Side-chain replacements in a nanobody against an HPr domain-containing protein

The target, an HPr domain-containing protein from Spirochaetota (possibly one domain of it): MVKGTARVTNTKGIHARPSAEIALFAKSVKSTIVLNYDGKTSNPINVLQTIVLEMFEGSEIEIVVTGEDEVEVLEKMKMLISKKYDFA

The starting nanobody, numbered sequentially along the chain: QVQLQESGGGLVQSGGSLRLSCAASRNDIKLGYMGWYRQAPGNQRELVASITLGGRINYVDSVKGRFTISRDIAENTVYLQMNSLNPEDTAVYYCKGILWGGFDADEYWGKGTQVTVSS

Predicted structure:
Amino acid sequence: MVKGTARVTNTKGIHARPSAEIALFAKSVKSTIVLNYDGKTSNPINVLQTIVLEMFEGSEIEIVVTGEDEVEVLEKMKMLISKKYDFA
Amino acid sequence: QVQLQESGGGLVQSGGSLRLSCAASRNDIKLGYMGWYRQAPGNQRELVASITLGGRINYVDSVKGRFTISRDIAENTVYLQMNSLNPEDTAVYYCKGILWGGFDADEYWGKGTQVTVSS
Repeated sequence: MVKGTARVTNTKGIHARPSAEIALFAKSVKSTIVLNYDGKTSNPINVLQTIVLEMFEGSEIEIVVTGEDEVEVLEKMKMLISKKYDFA
Repeated sequence: QVQLQESGGGLVQSGGSLRLSCAASRNDIKLGYMGWYRQAPGNQRELVASITLGGRINYVDSVKGRFTISRDIAENTVYLQMNSLNPEDTAVYYCKGILWGGFDADEYWGKGTQVTVSS
């Protein structure tokens, strides 16, 4: 089990389109992923759970990954949460 | 289209208070996020405080305990109560709104309101 944090930098937050991209990645890995924010949790395979988390700009997200590929998955999840998805 | 309009800025002495308001041009479209940002001359625009439809509130550390964000969901309006103001709070304050309506999201900004805190 590994843990890390990432800050949301996307100016529009982790809305449906970023959540779908994250879900596709989450479905492709062997590890179990849990996102924690302000006392709420999400399995990022579930787009609706992720949207309900309300990850807007500036949110600090805890990422917990458990599995054989957990280190690589954690690093990729940190990047996906902090990615800029929307440009002017 | 949603338009945002700030009001309540002005000149105030150090230690004083101001209350900013930001009204959306429509109240039939509820914004999932509304936030206050500020920009002092020579600096980047920075988040000050934000509130979501779900009731999540965030503050930047420098305003915690002094500023209070609140929201009237029915009127699609956000407020920023600013107490114990100091000259470092001098900036143009902008209202931002985000709509998560579909696959993509929309971002709205107001024109800004000047807040000036004198010694």

All structures and binding effects here are predictions from modelled interfaces, not measurements.

The first variant changes Ile98 to Val in the binder's CDR3, where isoleucine rests against the target's Lys12 and Phe56. From what the model says, this likely enhances binding, and the variant becomes the incumbent, the best design so far. Valine keeps both neighbours, and the binder's framework Tyr37 now leans on the target's Glu57. Shedding one carbon may let the surfaces fit more comfortably.

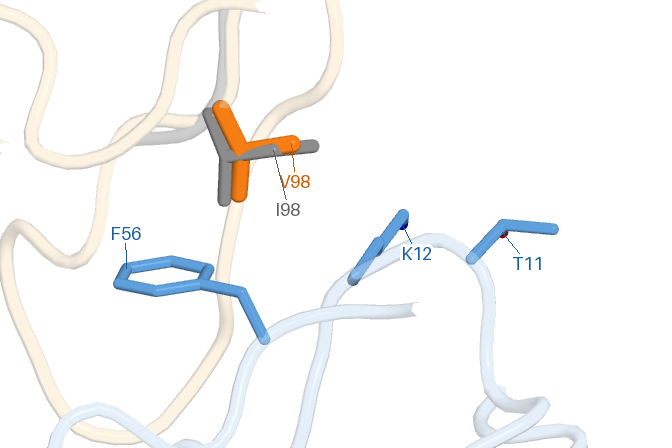
Ile98 to Val beside target Thr11, Lys12 and Phe56, with the old side chain gray, the new one orange and target residues blue. In every panel, a dashed line is a polar contact in that particular model; the text counts only contacts that most of the models share.

Next comes Val98 to Gln, at the same contact with the target's Lys12 and Phe56. Where this replacement is made, predicted affinity falls sharply, and valine stays. The model finds no reliable binding arrangement. A longer, polar side chain may be ill suited to lying between an aromatic ring and the hydrocarbon stem of a lysine.

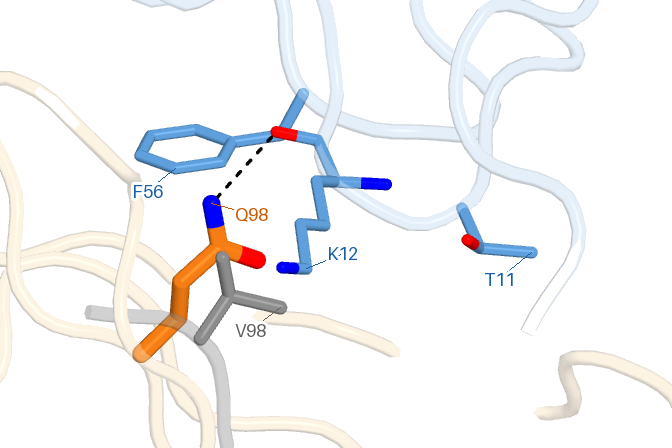
Val98 to Gln beside target Thr11, Lys12 and Phe56.

Val98 to His sets a ring where valine meets the target's Lys12 and Phe56. In this variant, modelled recognition of the target is much poorer than in the incumbent. Again no dependable complex emerges, suggesting that the site prefers something compact and nonpolar.

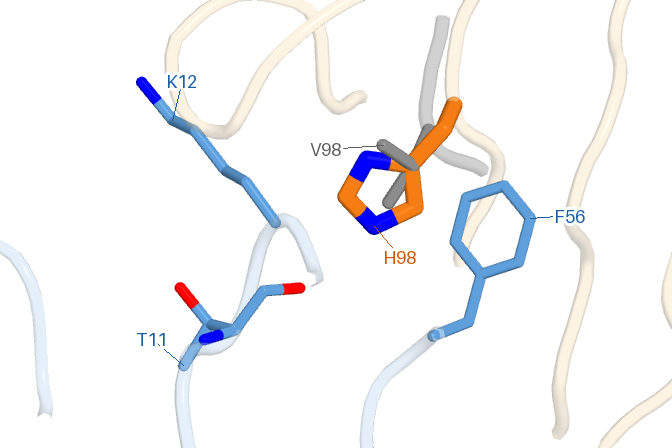
Val98 to His, laid onto the earlier design's pose, beside target Thr11, Lys12 and Phe56.

In CDR1, Tyr33 to Ile replaces a ring that lies against the target's Phe56. With this variant, binding is expected to decrease greatly relative to the incumbent. Isoleucine still touches Phe56, so the contacts do not explain the loss.

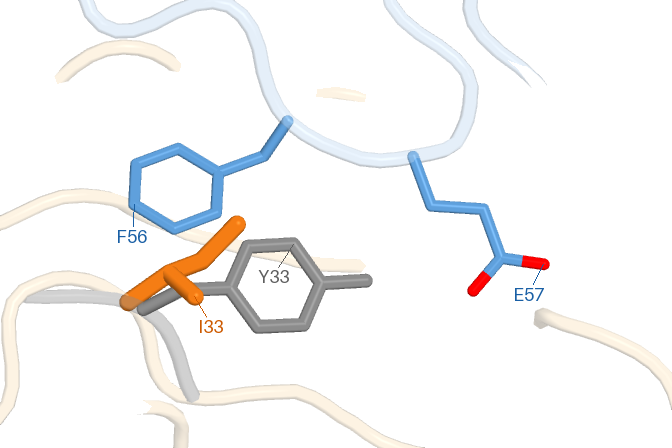
Tyr33 to Ile near target Phe56 and Glu57.

One variant combines Tyr33 to Thr with the CDR3 replacements Asp104 to Ser and Glu107 to Thr. Tyr33 touches the target's Phe56, Asp104 forms a salt bridge with its Arg17, and Glu107 hydrogen-bonds to its Thr11 while resting on its Lys12. The model indicates that the combination likely diminishes binding severely, and it yields no trustworthy pose. Removing acids near a basic patch could contribute, but no single replacement can be blamed.

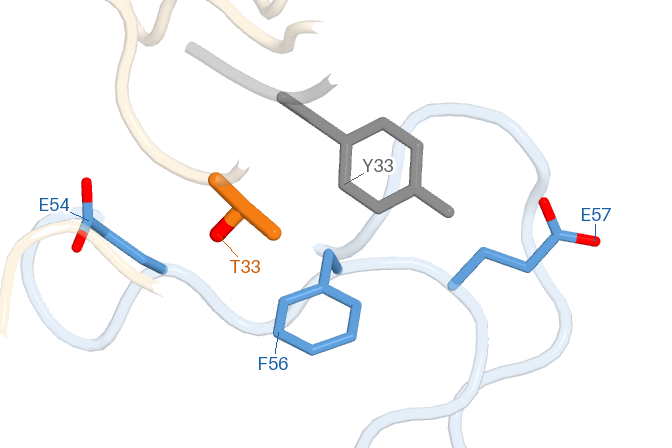
Tyr33 to Thr near target Glu54, Phe56 and Glu57.

Ala105 to Gln enlarges a CDR3 residue that nestles against the target's Lys12 and His15 and hydrogen-bonds to Lys12 through its own backbone. Here the binder's computed affinity drops steeply. No convincing complex forms, perhaps because a backbone held so close to the target leaves little room beyond a methyl group.

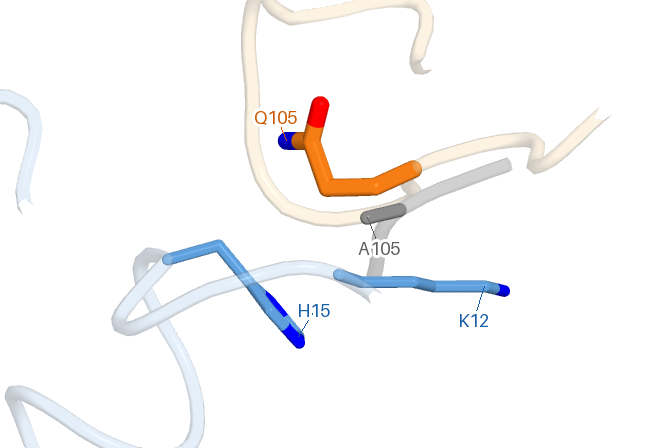
Ala105 to Gln beside target Lys12 and His15.

Gly32 to Arg adds a side chain in CDR1, where glycine only grazes the target's Phe56. Predicted recognition improves over the incumbent, and Arg32 is carried forward. Arginine lies along the target's Glu54 and Phe56 and forms a salt bridge with Glu54. The binder's Arg56 gives up its own bridge to that glutamate, and its Tyr37 loses hold of the target's Glu57. The new pairing of charge and packing apparently outweighs these losses.

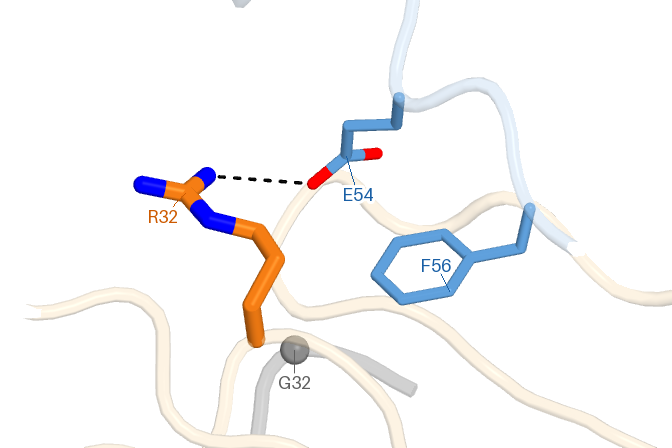
Gly32 to Arg beside target Glu54 and Phe56.

Arg32 to Ile exchanges the residue that touches the target's Phe56 and pairs with its Glu54 for a hydrocarbon. Binding is expected to decrease relative to the incumbent, so arginine stays. Isoleucine reaches both residues but cannot make the salt bridge, which suggests that the charge matters.

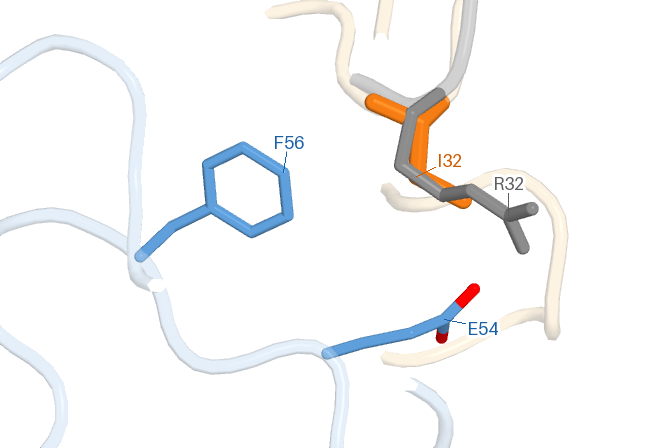
Arg32 to Ile beside target Glu54 and Phe56.

Ala105 to Tyr puts an aromatic ring where alanine touches the target's Lys12 and His15 and bonds to Lys12 through its backbone. According to the model, this likely weakens binding greatly. Tyrosine keeps both neighbours, but the backbone bond disappears and the nanobody shifts. Despite new contacts with the target's Glu57 and Ile51, the binder's Thr52 loses its grip on the target's Glu54. The extra bulk seems to displace the interface.

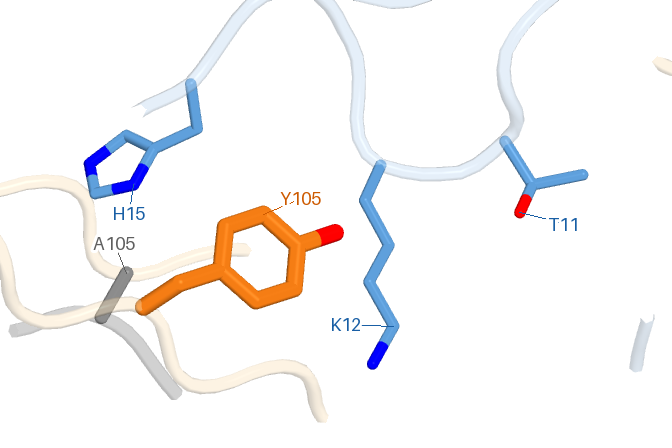
Ala105 to Tyr, with the old binder laid onto the new pose, beside target Thr11, Lys12 and His15.

Asp28 to Ser alters a CDR1 residue with no lasting target contact. Predicted affinity is essentially preserved, and the incumbent stands. Serine also stays clear of the target, so this position probably contributes little.

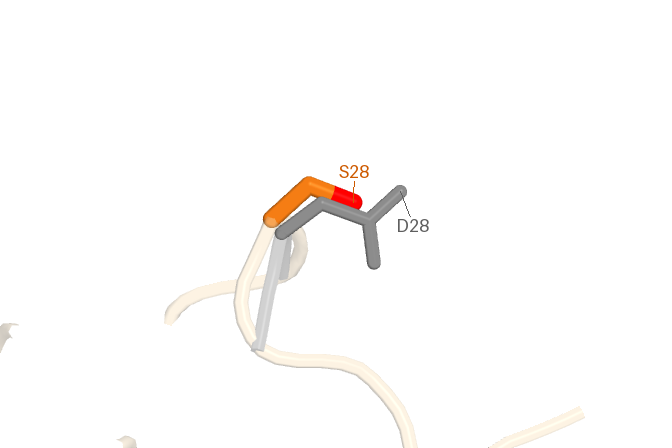
Asp28 to Ser, with no target residue close enough to be drawn.

Arg32 to Ser, Tyr33 to Trp and Glu107 to Tyr arrive together. On the target, Arg32 engages Glu54 and Phe56, Tyr33 touches Phe56, and Glu107 meets Thr11 and Lys12. Modelled recognition is poorer than in the incumbent. Ser32 and Trp33 both touch Phe56, and Tyr107 reaches the backbone of the target's Ala88. However, Glu54 loses its salt bridge to binder position 32 and its hydrogen bonds to the binder's Thr52 and Gly54. That may be the cost, though the replacements cannot be judged separately.

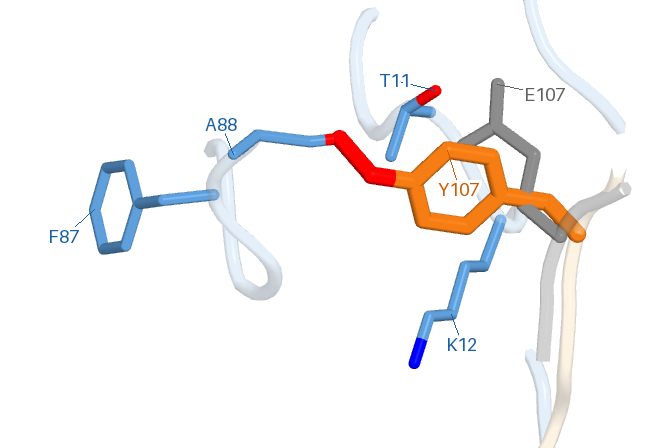
Glu107 to Tyr near target Thr11, Lys12, Phe87 and Ala88.

In CDR2, Arg56 to His replaces a residue that rests on the target's Tyr37, forms a salt bridge with its Asp38, bonds to its Leu53 backbone and sits near its like-charged Lys40. Binding is expected to stay about level, and arginine is retained. Histidine keeps the Leu53 bond and hydrogen-bonds to Asp38. Relief from repulsion by Lys40 may offset the lost salt bridge.

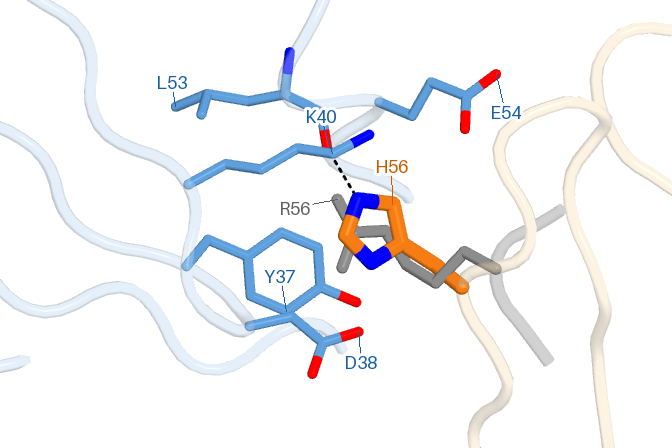
Arg56 to His among target Tyr37, Asp38, Lys40, Leu53 and Glu54.

Another variant joins Asn58 to His in CDR2 with Gly101 to Arg and Phe103 to Leu in CDR3. Asn58 brushes the target's Tyr37, and Gly101 has no persistent contact. Phe103 lies on the target's Ala16, Arg17 and Ala20, with backbone hydrogen bonds to His15 and Arg17. From what the model says, the set likely enhances binding, and all three are carried forward. Leu103 keeps those backbone bonds but leaves Ala20, His58 skims the target's Gly58, and Arg101 makes no stable contact. The binder's Tyr37 regains its bond to the target's Glu57, and its Arg56 adds contacts with the target's Val52 and Leu53. The benefit may be indirect and cannot be assigned to one replacement.

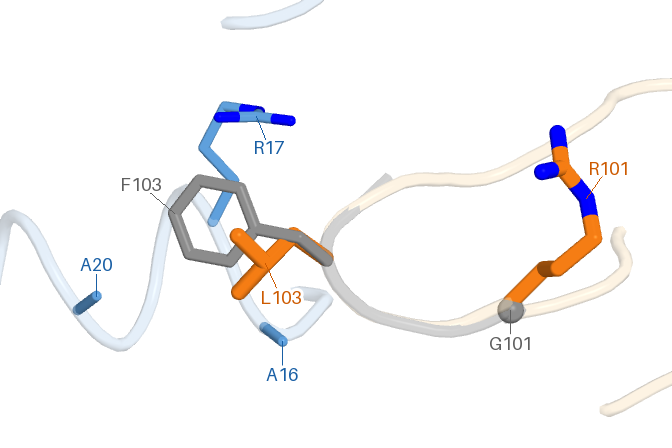
Phe103 to Leu and Gly101 to Arg, with target Ala16, Arg17 and Ala20.

Val98 to Ile restores the starting residue where valine touches the target's Lys12 and Phe56. Computed affinity slips, and valine stays. Isoleucine has the same neighbours, but the binder's Arg56 loses its bonds to the target's Val52 and Glu54. The extra carbon may nudge the wider interface out of position.

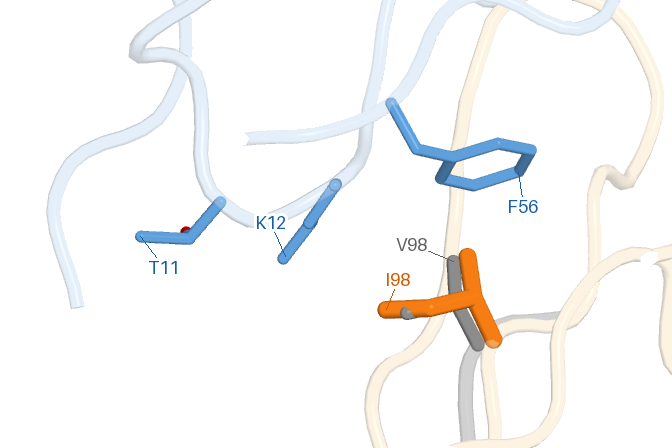
Val98 to Ile beside target Thr11, Lys12 and Phe56.

Tyr33 to Asn swaps the ring against the target's Phe56 for a small amide. Predicted recognition is roughly equal to that of the incumbent, which remains in place. Asparagine still touches Phe56, while the target's Glu57 gains contact with the binder's Leu47 and loses its salt bridge to Lys96. A ring thus seems dispensable, though the contacts leave unclear why asparagine is tolerated when isoleucine is not.

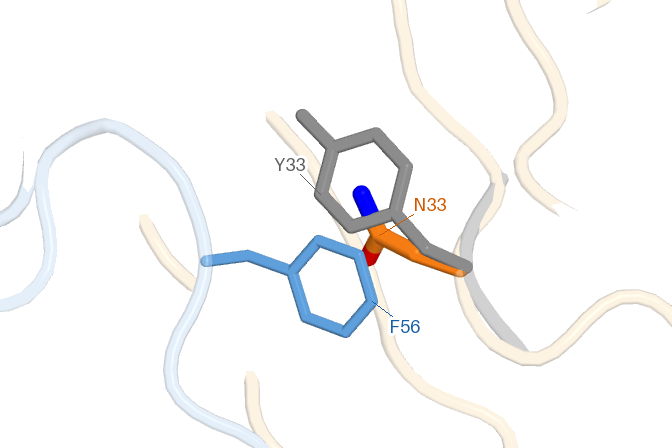
Tyr33 to Asn beside target Phe56.

Thr52 to Lys lengthens a CDR2 residue that hydrogen-bonds to the target's Glu54 and sits against its Phe56. Binding is expected to decrease greatly relative to the incumbent. Lysine still touches Phe56 but bonds to the target's Tyr37 instead of Glu54, and the binder's Gly54 and Arg56 lose contacts too. An opposite charge is apparently no help when the side chain overshoots its partner.

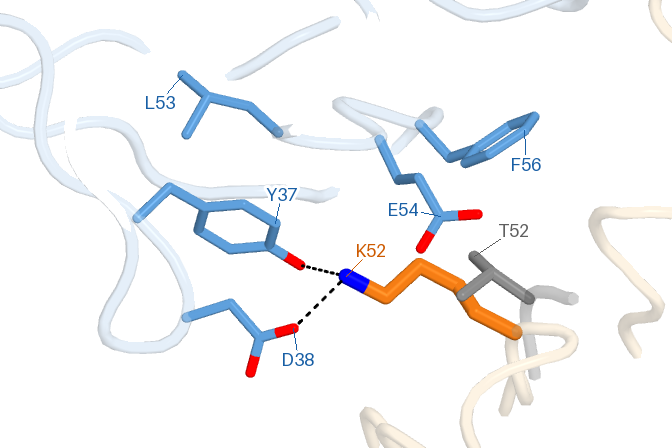
Thr52 to Lys among target Tyr37, Asp38, Leu53, Glu54 and Phe56.

Tyr33 to Trp is next combined with Thr52 to Ser and Gly55 to Pro in CDR2. Tyr33 touches the target's Phe56, Thr52 engages both Glu54 and Phe56, and Gly55 lightly contacts Glu54. In the model, the combination likely diminishes binding. Trp33 stays on Phe56, Ser52 keeps the hydrogen bond without threonine's packing, and Pro55 makes no lasting contact. Looser packing or a stiffened loop could be responsible, but neither is tested alone.

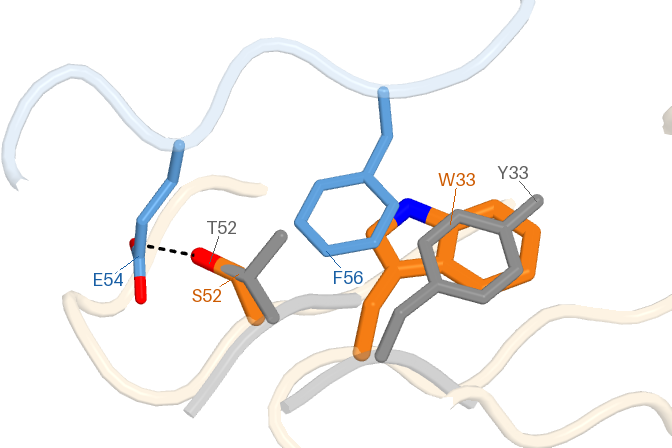
Thr52 to Ser and Tyr33 to Trp beside target Glu54 and Phe56.

Ala105 to Gln returns in the present incumbent, where alanine still touches the target's Lys12 and His15 and makes its backbone bond to Lys12. Predicted affinity falls steeply. Glutamine hydrogen-bonds to His15, but the Lys12 bond is lost, as is the one from the binder's Leu103 backbone to His15. As with tyrosine, a larger side chain appears to pry the loop away.

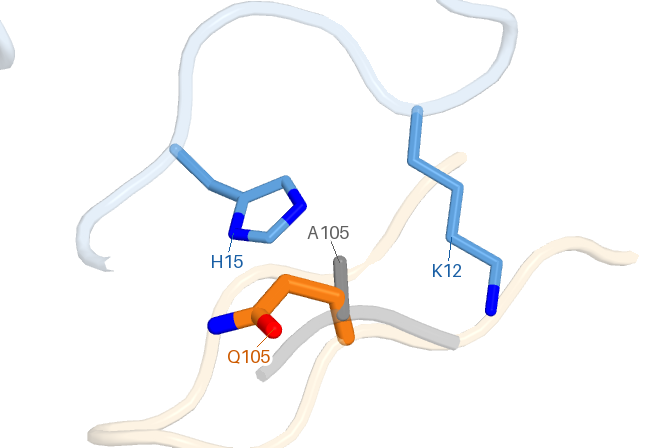
Ala105 to Gln beside target Lys12 and His15.

Arg32 to Leu replaces the arginine that lies on the target's Phe56 and pairs with its Glu54. Modelled recognition is poorer than in the incumbent. Leucine retains only Phe56, and the binder's Thr52 and Gly54 also release Glu54. Together with the isoleucine result, this suggests that hydrophobic contact cannot substitute for the salt bridge.

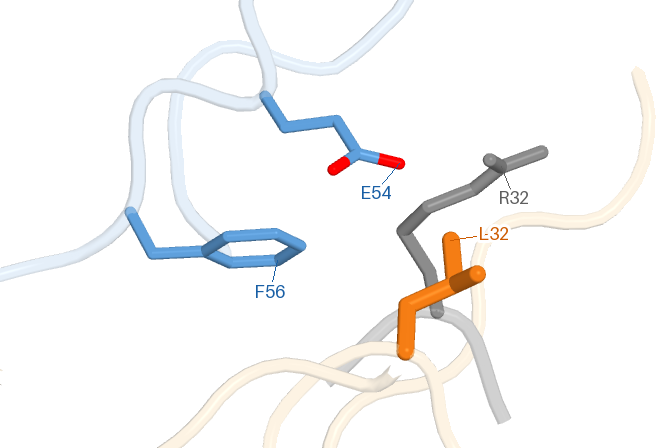
Arg32 to Leu beside target Glu54 and Phe56.

The best design overall carries Gly32 to Arg, Asn58 to His, Ile98 to Val, Gly101 to Arg and Phe103 to Leu. It has a confidently modelled interface and is predicted to bind far better than the starting nanobody.

Its sequence is: QVQLQESGGGLVQSGGSLRLSCAASRNDIKLRYMGWYRQAPGNQRELVASITLGGRIHYVDSVKGRFTISRDIAENTVYLQMNSLNPEDTAVYYCKGVLWRGLDADEYWGKGTQVTVSS

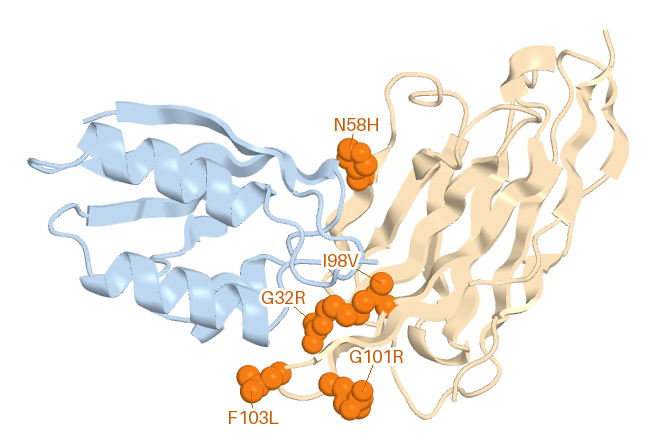
The whole final complex, with the target pale blue, the binder pale orange and side chains that differ from the start as orange spheres.

The predictions favor a binder that surrounds the target's Glu54 and Phe56, with arginine at binder position 32 for the salt bridge, threonine at 52 for a short hydrogen bond and packing, and compact valine at 98. Position 33 accepts tyrosine or asparagine, and 56 accepts arginine or histidine beside the target's Asp38.

Along the target's stretch from Thr11 to Arg17, they favor a close CDR3 backbone, with alanine at 105 and leucine at 103, the latter tested only alongside other replacements. The binder's Trp100 spans this stretch and Phe56, its Asp104 and Glu107 meet the target's Arg17 and Thr11, and its Tyr37 and Lys96 hold the target's Glu57, although none of these is varied alone.

The predictions argue against bulk at 105, larger or polar residues at 98, lysine at 52, isoleucine at 33 and hydrocarbons in place of Arg32. For this target, they favor side chains that add a contact while leaving the existing hydrogen bonds to the binder's backbone intact.